The target is a cupin domain protein from Roseivivax.

Target sequence: MTTDPALVHQDAATAARTLNFTDDGVTPNNPDLPVLFFPDAIADGASSDQIEALYRSNGWHGTWTATVFDYEHYHPDAHEVLTVASGSASLRIGGRSGKVMAVNAGDVLILPGGIGHMRLDQTDDFAICGGYPPDQPHGTIIRAPDERNEDHIAQIAALSRPESDPVFGEDGPLVVLWGRARE

Starting binder sequence: SEAIALANLFNYAFGKYYDSGIKTLEDFKKFIEEQAKNYVKEKGADSSIISKVKSFSEKQKKELFERFKLAKKKNPPLEALGVKFVKELLKE

Co-folded model of the target and the binder:
Amino acid sequence: MTTDPALVHQDAATAARTLNFTDDGVTPNNPDLPVLFFPDAIADGASSDQIEALYRSNGWHGTWTATVFDYEHYHPDAHEVLTVASGSASLRIGGRSGKVMAVNAGDVLILPGGIGHMRLDQTDDFAICGGYPPDQPHGTIIRAPDERNEDHIAQIAALSRPESDPVFGEDGPLVVLWGRARE
Amino acid sequence: SEAIALANLFNYAFGKYYDSGIKTLEDFKKFIEEQAKNYVKEKGADSSIISKVKSFSEKQKKELFERFKLAKKKNPPLEALGVKFVKELLKE
């Protein structure tokens, strides 16, 4: 499970929200795996360095801290975790017909490969930390619709499911929820 | 924090830089100051970021320009101009 109770709110693991998005003709999204949203999973005042280190302690890698692109994009070759380190933003998840989600410091989003996402607005102090599963690369940026390739659909479907949650670790909610979605 | 604000400015400015045709450090210096002003006006950012950009040393401005050029060759540019880079830039 989590290794630092001062950093991770343990009760957030049971409060996951799941959202399903199917291919809308512009972004593939993911018909098999839901987006996972954990509001307020990370303690107030956690630094971006602490969040990135948390990902690495759970075997996730390729970590970064910046913002989210303000154009529609997806990753065909990797799942992605995003944790808000400071400030707030409105993100559109799941393409043009998806959901506009308000995100604030401490919130965690887990995006299966293929999920369209873009930033609609943000505060000037907004920072978000990203990372990728141990067996997948830093996600390739595909700008939708212009760079969409139908071969991406098979690539997305072939992505392995992580054996650890990037925030909650081994046997965390990602492992349970994405395992259940298959079965 | 100041590093987060600058990373967000650089991301904003990189969007304008990509198709700008800027090839010299002198043009880049004018560009980045102009973008700091535009960023404050368009995004409502704290105006202190303009003063911070103007205060960059010649070495810092050169390093920033080289990083913008590198980011243009790489994808994703956000990672290249992210918080870790800004922290390194500010230590100079």

Every structure and every effect on binding described here comes from computer prediction, and none has been measured.

What does D46->A do in a loop of the binder?

Prediction: The variant ranks about the same, so the starting design remains the template. Binder D46 only grazes target D124, and alanine makes no lasting contact, which suggests that this side chain contributes little. Elsewhere, binder Y18 gains a hydrogen bond to target E147, with no net benefit.

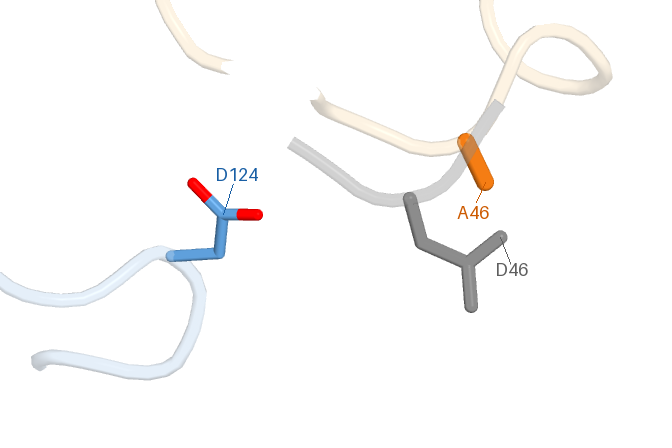
D46->A is shown near target D124, with the old side chain in gray, the new one in orange and target residues in blue. Here and below, any dashes link polar atoms that lie close in one sampled model; the discussion ignores those that don't recur across predictions.

How does the binder fare with E79->F in its fifth helix?

Prediction: It ranks worse, and the change is dropped. The glutamate rests against target W64 and H138 and forms a hydrogen bond with the histidine. Phenylalanine is bulkier and cannot make that bond, but this variant has no reliable modelled placement, so its contacts cannot tell us the cause.

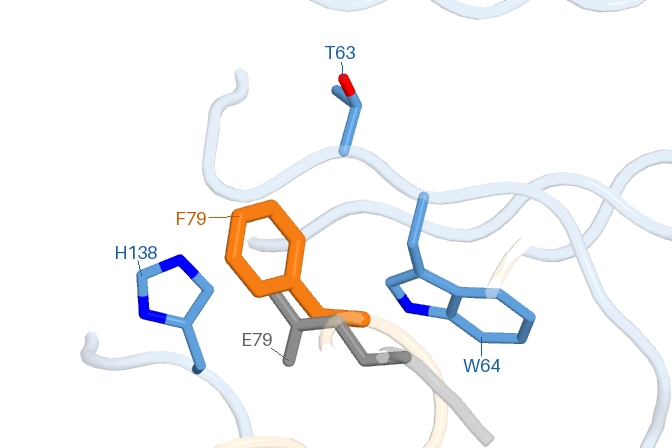
E79->F is shown with target T63, W64 and H138.

What follows from N11->M in the binder's first helix?

Prediction: Predicted binding is stronger, and this variant becomes the template. Asparagine touches target T67, whereas methionine also reaches A66 and F69. A flexible, nonpolar chain probably suits this patch of methyl groups and an aromatic ring. Other binder residues gain contacts too: F14 meets target F69, Y18 hydrogen-bonds to target E147, and D19 forms a salt bridge with target R143.

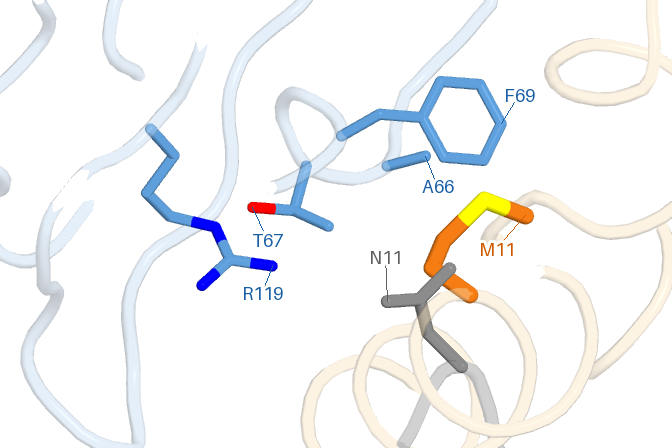
N11->M is shown with target A66, T67, F69 and R119.

What is the effect of E79->Q on the binder?

Prediction: The ranking is essentially unchanged, and the template keeps E79. Glutamine gives up the hydrogen bond to target H138, forms one to the backbone of target G62, and lies against G62 and W64. Binder P76 loses touch with target H138, and binder K84 loses its bond to the target T63 backbone. A neutral polar group of similar size seems to serve as well as the acid.

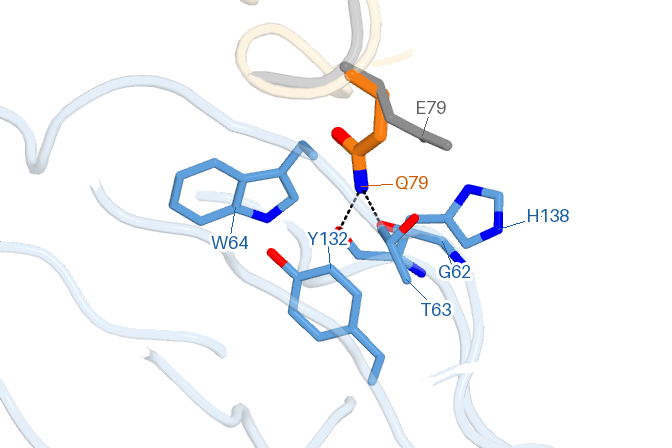
E79->Q is shown with target G62, T63, W64, Y132 and H138.

How does L78->F, in the binder's fifth helix, compare with the template?

Prediction: This change is computed to be unfavorable and is not kept. Leucine sits against target W64 and F69, and phenylalanine touches both while extending to I141. The added contact does not explain the loss, though the large ring may fit awkwardly among the target's own aromatic side chains.

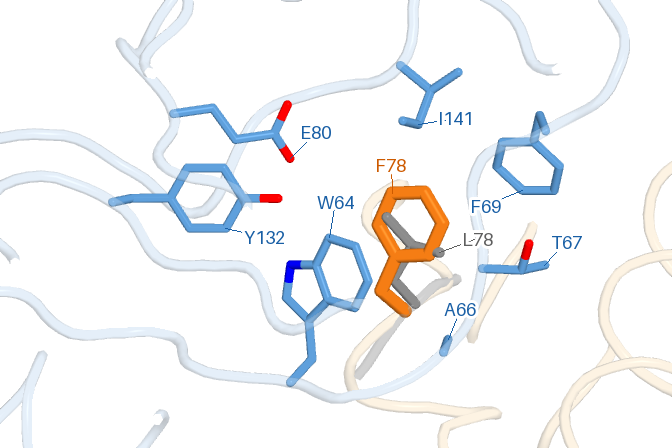
L78->F is shown with target W64, A66, T67, F69, E80, Y132 and I141.

What happens with I4->R, near the start of the binder's first helix?

Prediction: The variant ranks far worse, so I4 stays. Isoleucine nestles against target D125 and A127, while the arginine variant cannot be placed on the target with confidence. A nearby aspartate might seem to invite a positive charge, but the result suggests that compact, nonpolar packing matters more here.

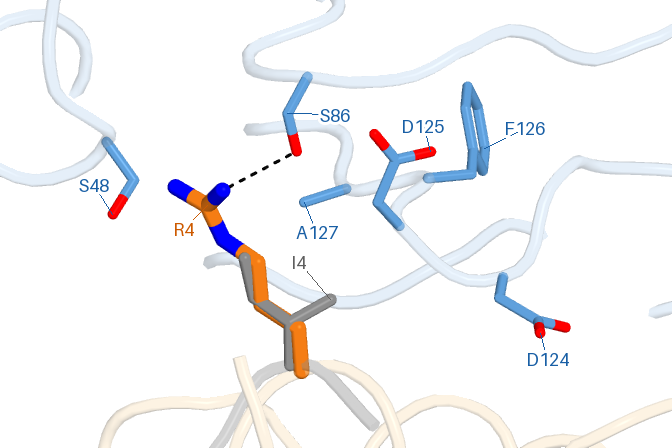
I4->R is shown with target S48, S86, D124, D125, F126 and A127.

What comes of G82->A, in the loop before the binder's sixth helix?

Prediction: Predicted binding is much weaker, and the template retains glycine. G82 lightly brushes target T65 and A66. Alanine brushes these and W64, while binder E79 loses contact with target G62. Such faint contacts hardly account for so large an effect. The loop may need a backbone shape that favors glycine, or it may lack room for a methyl group.

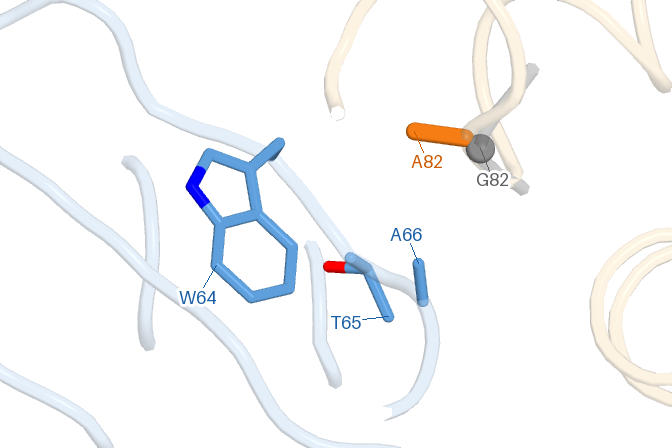
G82->A is shown with target W64, T65 and A66.

How does M11->Q affect the binder's first helix at the interface?

Prediction: The change is computed to be strongly unfavorable and is discarded. Methionine covers target A66, T67 and F69, but with glutamine no dependable bound arrangement emerges. The two side chains are similar in length, so the likely problem is a polar amide on a largely nonpolar patch.

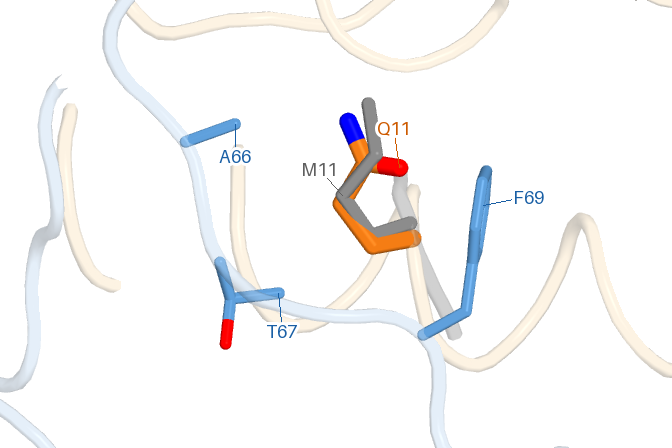
M11->Q is shown with target A66, T67 and F69.

And what about M11->H at the same binder position?

Prediction: This variant ranks far worse, and methionine stays. Its position on the target is too uncertain to say what replaces the contacts with A66, T67 and F69. Histidine is polar and has a rigid ring. Asparagine, glutamine and histidine all trail methionine, which points to a preference for a pliable hydrophobic side chain.

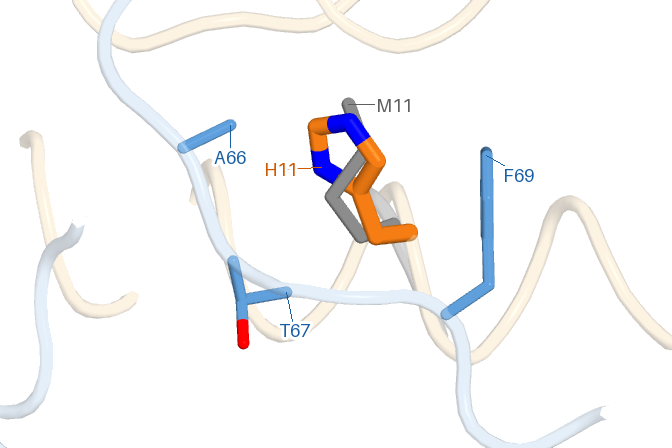
M11->H is shown with target A66, T67 and F69.

What does V83->N do in the binder's sixth helix?

Prediction: It makes predicted binding much weaker and is not carried forward. Valine and asparagine both lie against target T65, and both keep a backbone-to-backbone hydrogen bond with it, so the contacts leave the result unexplained. One possibility is that valine shields that bond from water, whereas asparagine partly buries an amide that has no partner.

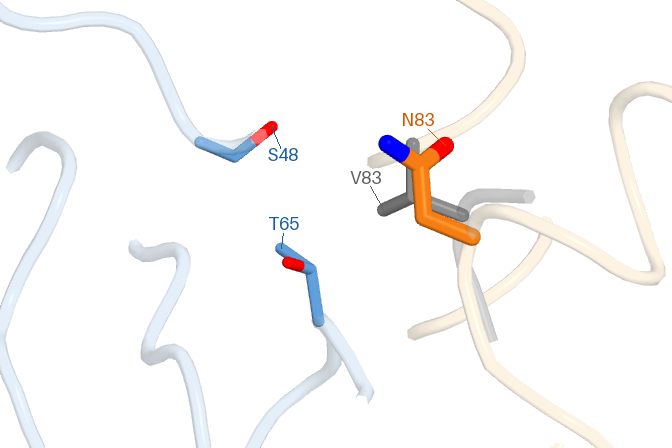
V83->N is shown with target S48 and T65.

How does the binder respond to E79->R?

Prediction: The variant ranks worse, leaving the template as it is. Glutamate touches target G62 and hydrogen-bonds to H138, but arginine only leans on W64. Binder K84 also loses its bond to the target T63 backbone. Glutamine gives up both of these bonds without penalty, so arginine's length, its positive charge or its lack of a replacement bond may be responsible.

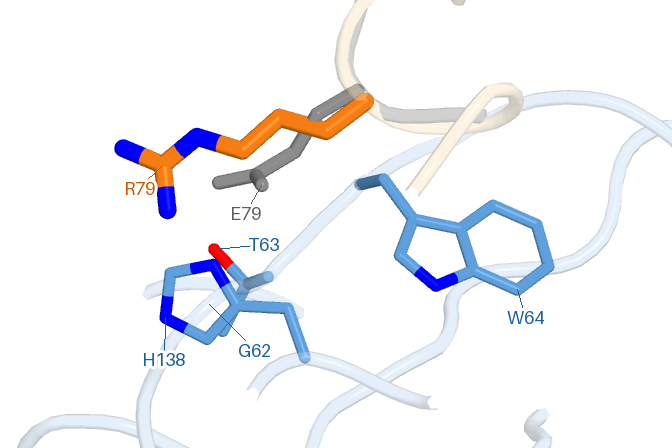
E79->R is shown with target G62, T63, W64 and H138.

What is the result of Y18->Q, late in the binder's first helix?

Prediction: The change is computed to be about neutral, and Y18 is kept. Tyrosine lies along target R143 and hydrogen-bonds to E147, while glutamine only skims R143. Binder F14 loses contact with target F69 and binder D19 loses its salt bridge, although binder E79 gains contact with target W64. The tyrosine's interactions therefore appear dispensable.

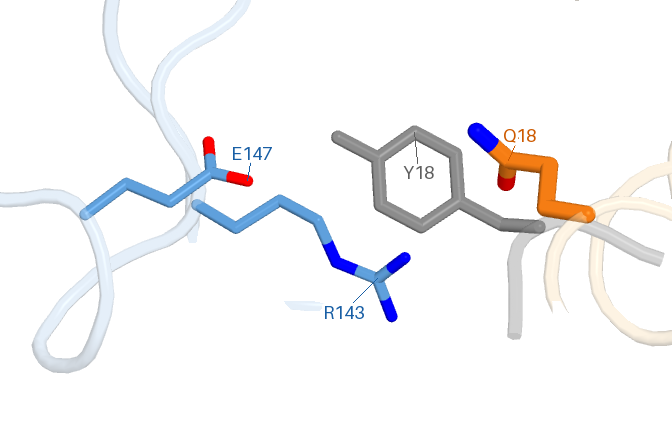
Y18->Q is shown with target R143 and E147.

Where does L78->P leave the binder?

Prediction: It ranks better, and the variant becomes the new template. Proline touches target W64 and F69, just as leucine does, so no new partner explains the gain. Proline is often well tolerated in the first turn of a helix, and its compact ring can sit snugly against aromatic faces. Given the result with phenylalanine, a smaller side chain seems to suit this spot.

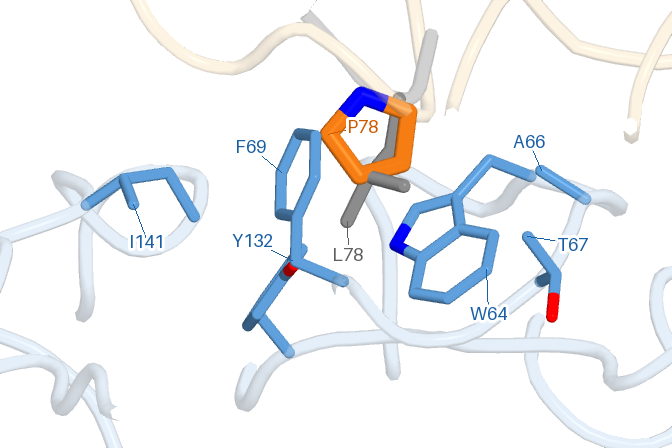
L78->P is shown with target W64, A66, T67, F69, Y132 and I141.

What does E79->W do on this template?

Prediction: Predicted binding is weaker, so the binder keeps glutamate. E79 contacts target W64 and hydrogen-bonds to H138, and tryptophan touches both without making the bond. Binder P76 loses contact with target H138, while binder N8 gains a hydrogen bond to target Q122. Phenylalanine, arginine and tryptophan are all larger than glutamate and glutamine, which suggests that this position favors a medium-sized polar group.

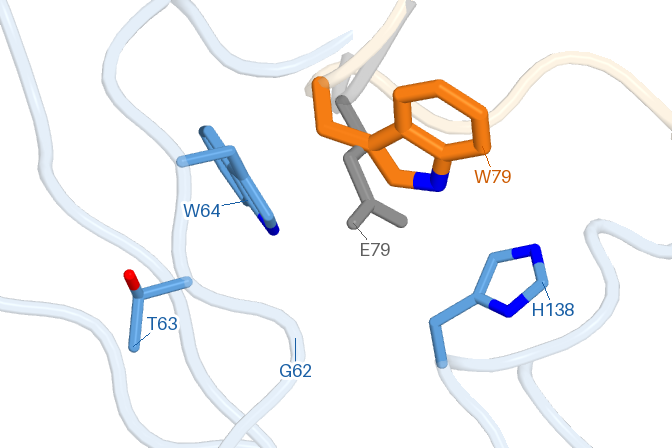
E79->W is shown with target G62, T63, W64 and H138.

What happens with D19->L, in the loop after the binder's first helix?

Prediction: The change is computed to be unfavorable and is set aside. Aspartate forms a salt bridge with target R143, which leucine merely grazes, and the backbone of binder G15 picks up a hydrogen bond to that arginine. An acid plausibly suits this charged neighbor better than a hydrocarbon does. However, Y18->Q loses the same bridge at no net cost, so the bridge may not be the whole explanation.

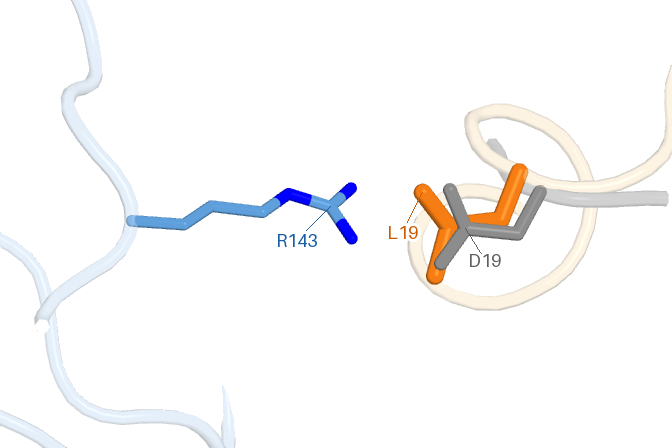
D19->L is shown with target R143.

How does P77->A, at the start of the binder's fifth helix, turn out?

Prediction: Predicted binding is stronger, and the template takes up this change. Proline touches target F69 and I141, while alanine keeps only F69, and binder P76 loses contact with target H138. These losses do not explain the improvement. The previous template has prolines at 76, 77 and 78, and replacing the middle one may let the segment settle more easily.

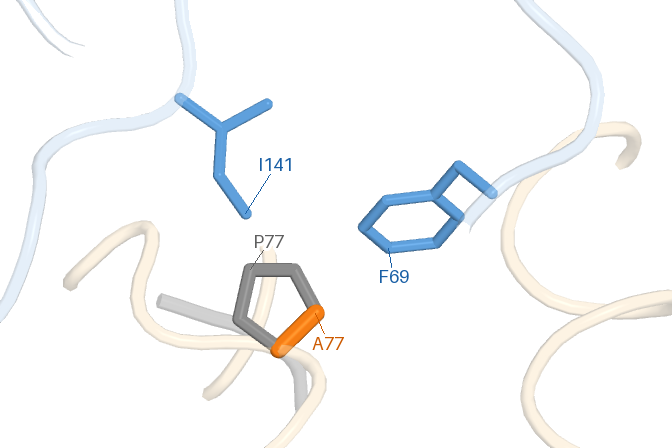
P77->A is shown with target F69 and I141.

What does N8->M do in the binder's first helix?

Prediction: The variant ranks far worse, and N8 is retained. Asparagine touches target T67 and hydrogen-bonds to the backbone of F126. Methionine lies against target A66, T67 and A127 but cannot make that bond, and binder Y18 no longer rests against target E147. The swap that helps at position 11 thus hurts about one turn away, probably because the target backbone here needs a polar partner.

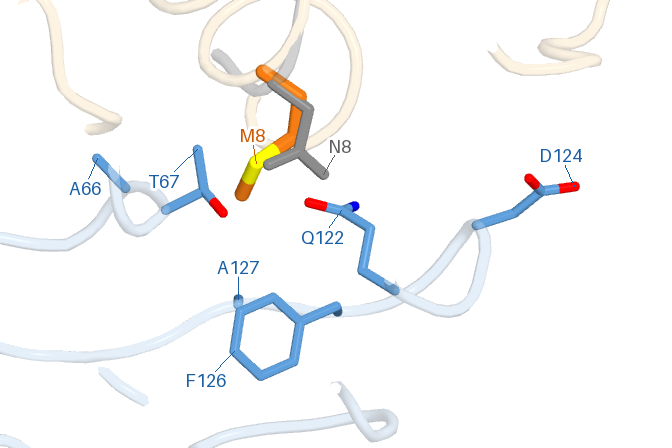
N8->M is shown with target A66, T67, Q122, D124, F126 and A127.

The best design overall carries N11->M/P77->A/L78->P. It ranks far better than the starting design, and its interface is predicted with confidence.

Final binder sequence: SEAIALANLFMYAFGKYYDSGIKTLEDFKKFIEEQAKNYVKEKGADSSIISKVKSFSEKQKKELFERFKLAKKKNPAPEALGVKFVKELLKE

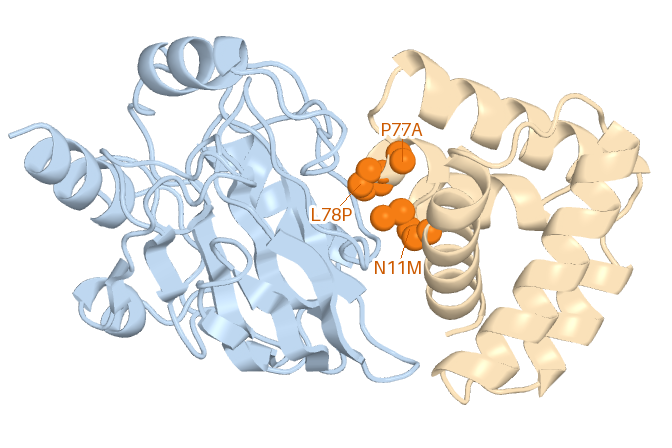
The whole final complex is shown with the target in pale blue, the binder in pale orange and the side chains that differ from the start as orange spheres.

Against this target, the predictions favor a binder that covers the surface from target W64 to F69 with closely fitting nonpolar groups. Binder position 11 does best with methionine, spanning target A66, T67 and F69. Small residues suit the start of the fifth helix, with binder A77 against target F69 and binder P78 against target W64, F69 and I141. Glycine is preferred at binder position 82, valine at 83 beside target T65, and isoleucine at 4 against target D125 and A127.

Polar side chains are favored where they have partners: binder N8 for the target F126 backbone, binder D19 near target R143, and glutamate or glutamine at binder position 79. Binder N75 bonds to the target I141 backbone and binder K84 pairs with target E52, though neither is varied here. Binder positions 18 and 46 each tolerate the one replacement tried.

The predictions argue against arginine at binder position 4, polar residues at 11 and 83, nonpolar replacements at 8 and 19, bulky side chains at 78 and 79, and even a methyl group at 82. Touching more target residues is no guarantee of stronger predicted binding, as the size and polarity of each side chain appear to matter more.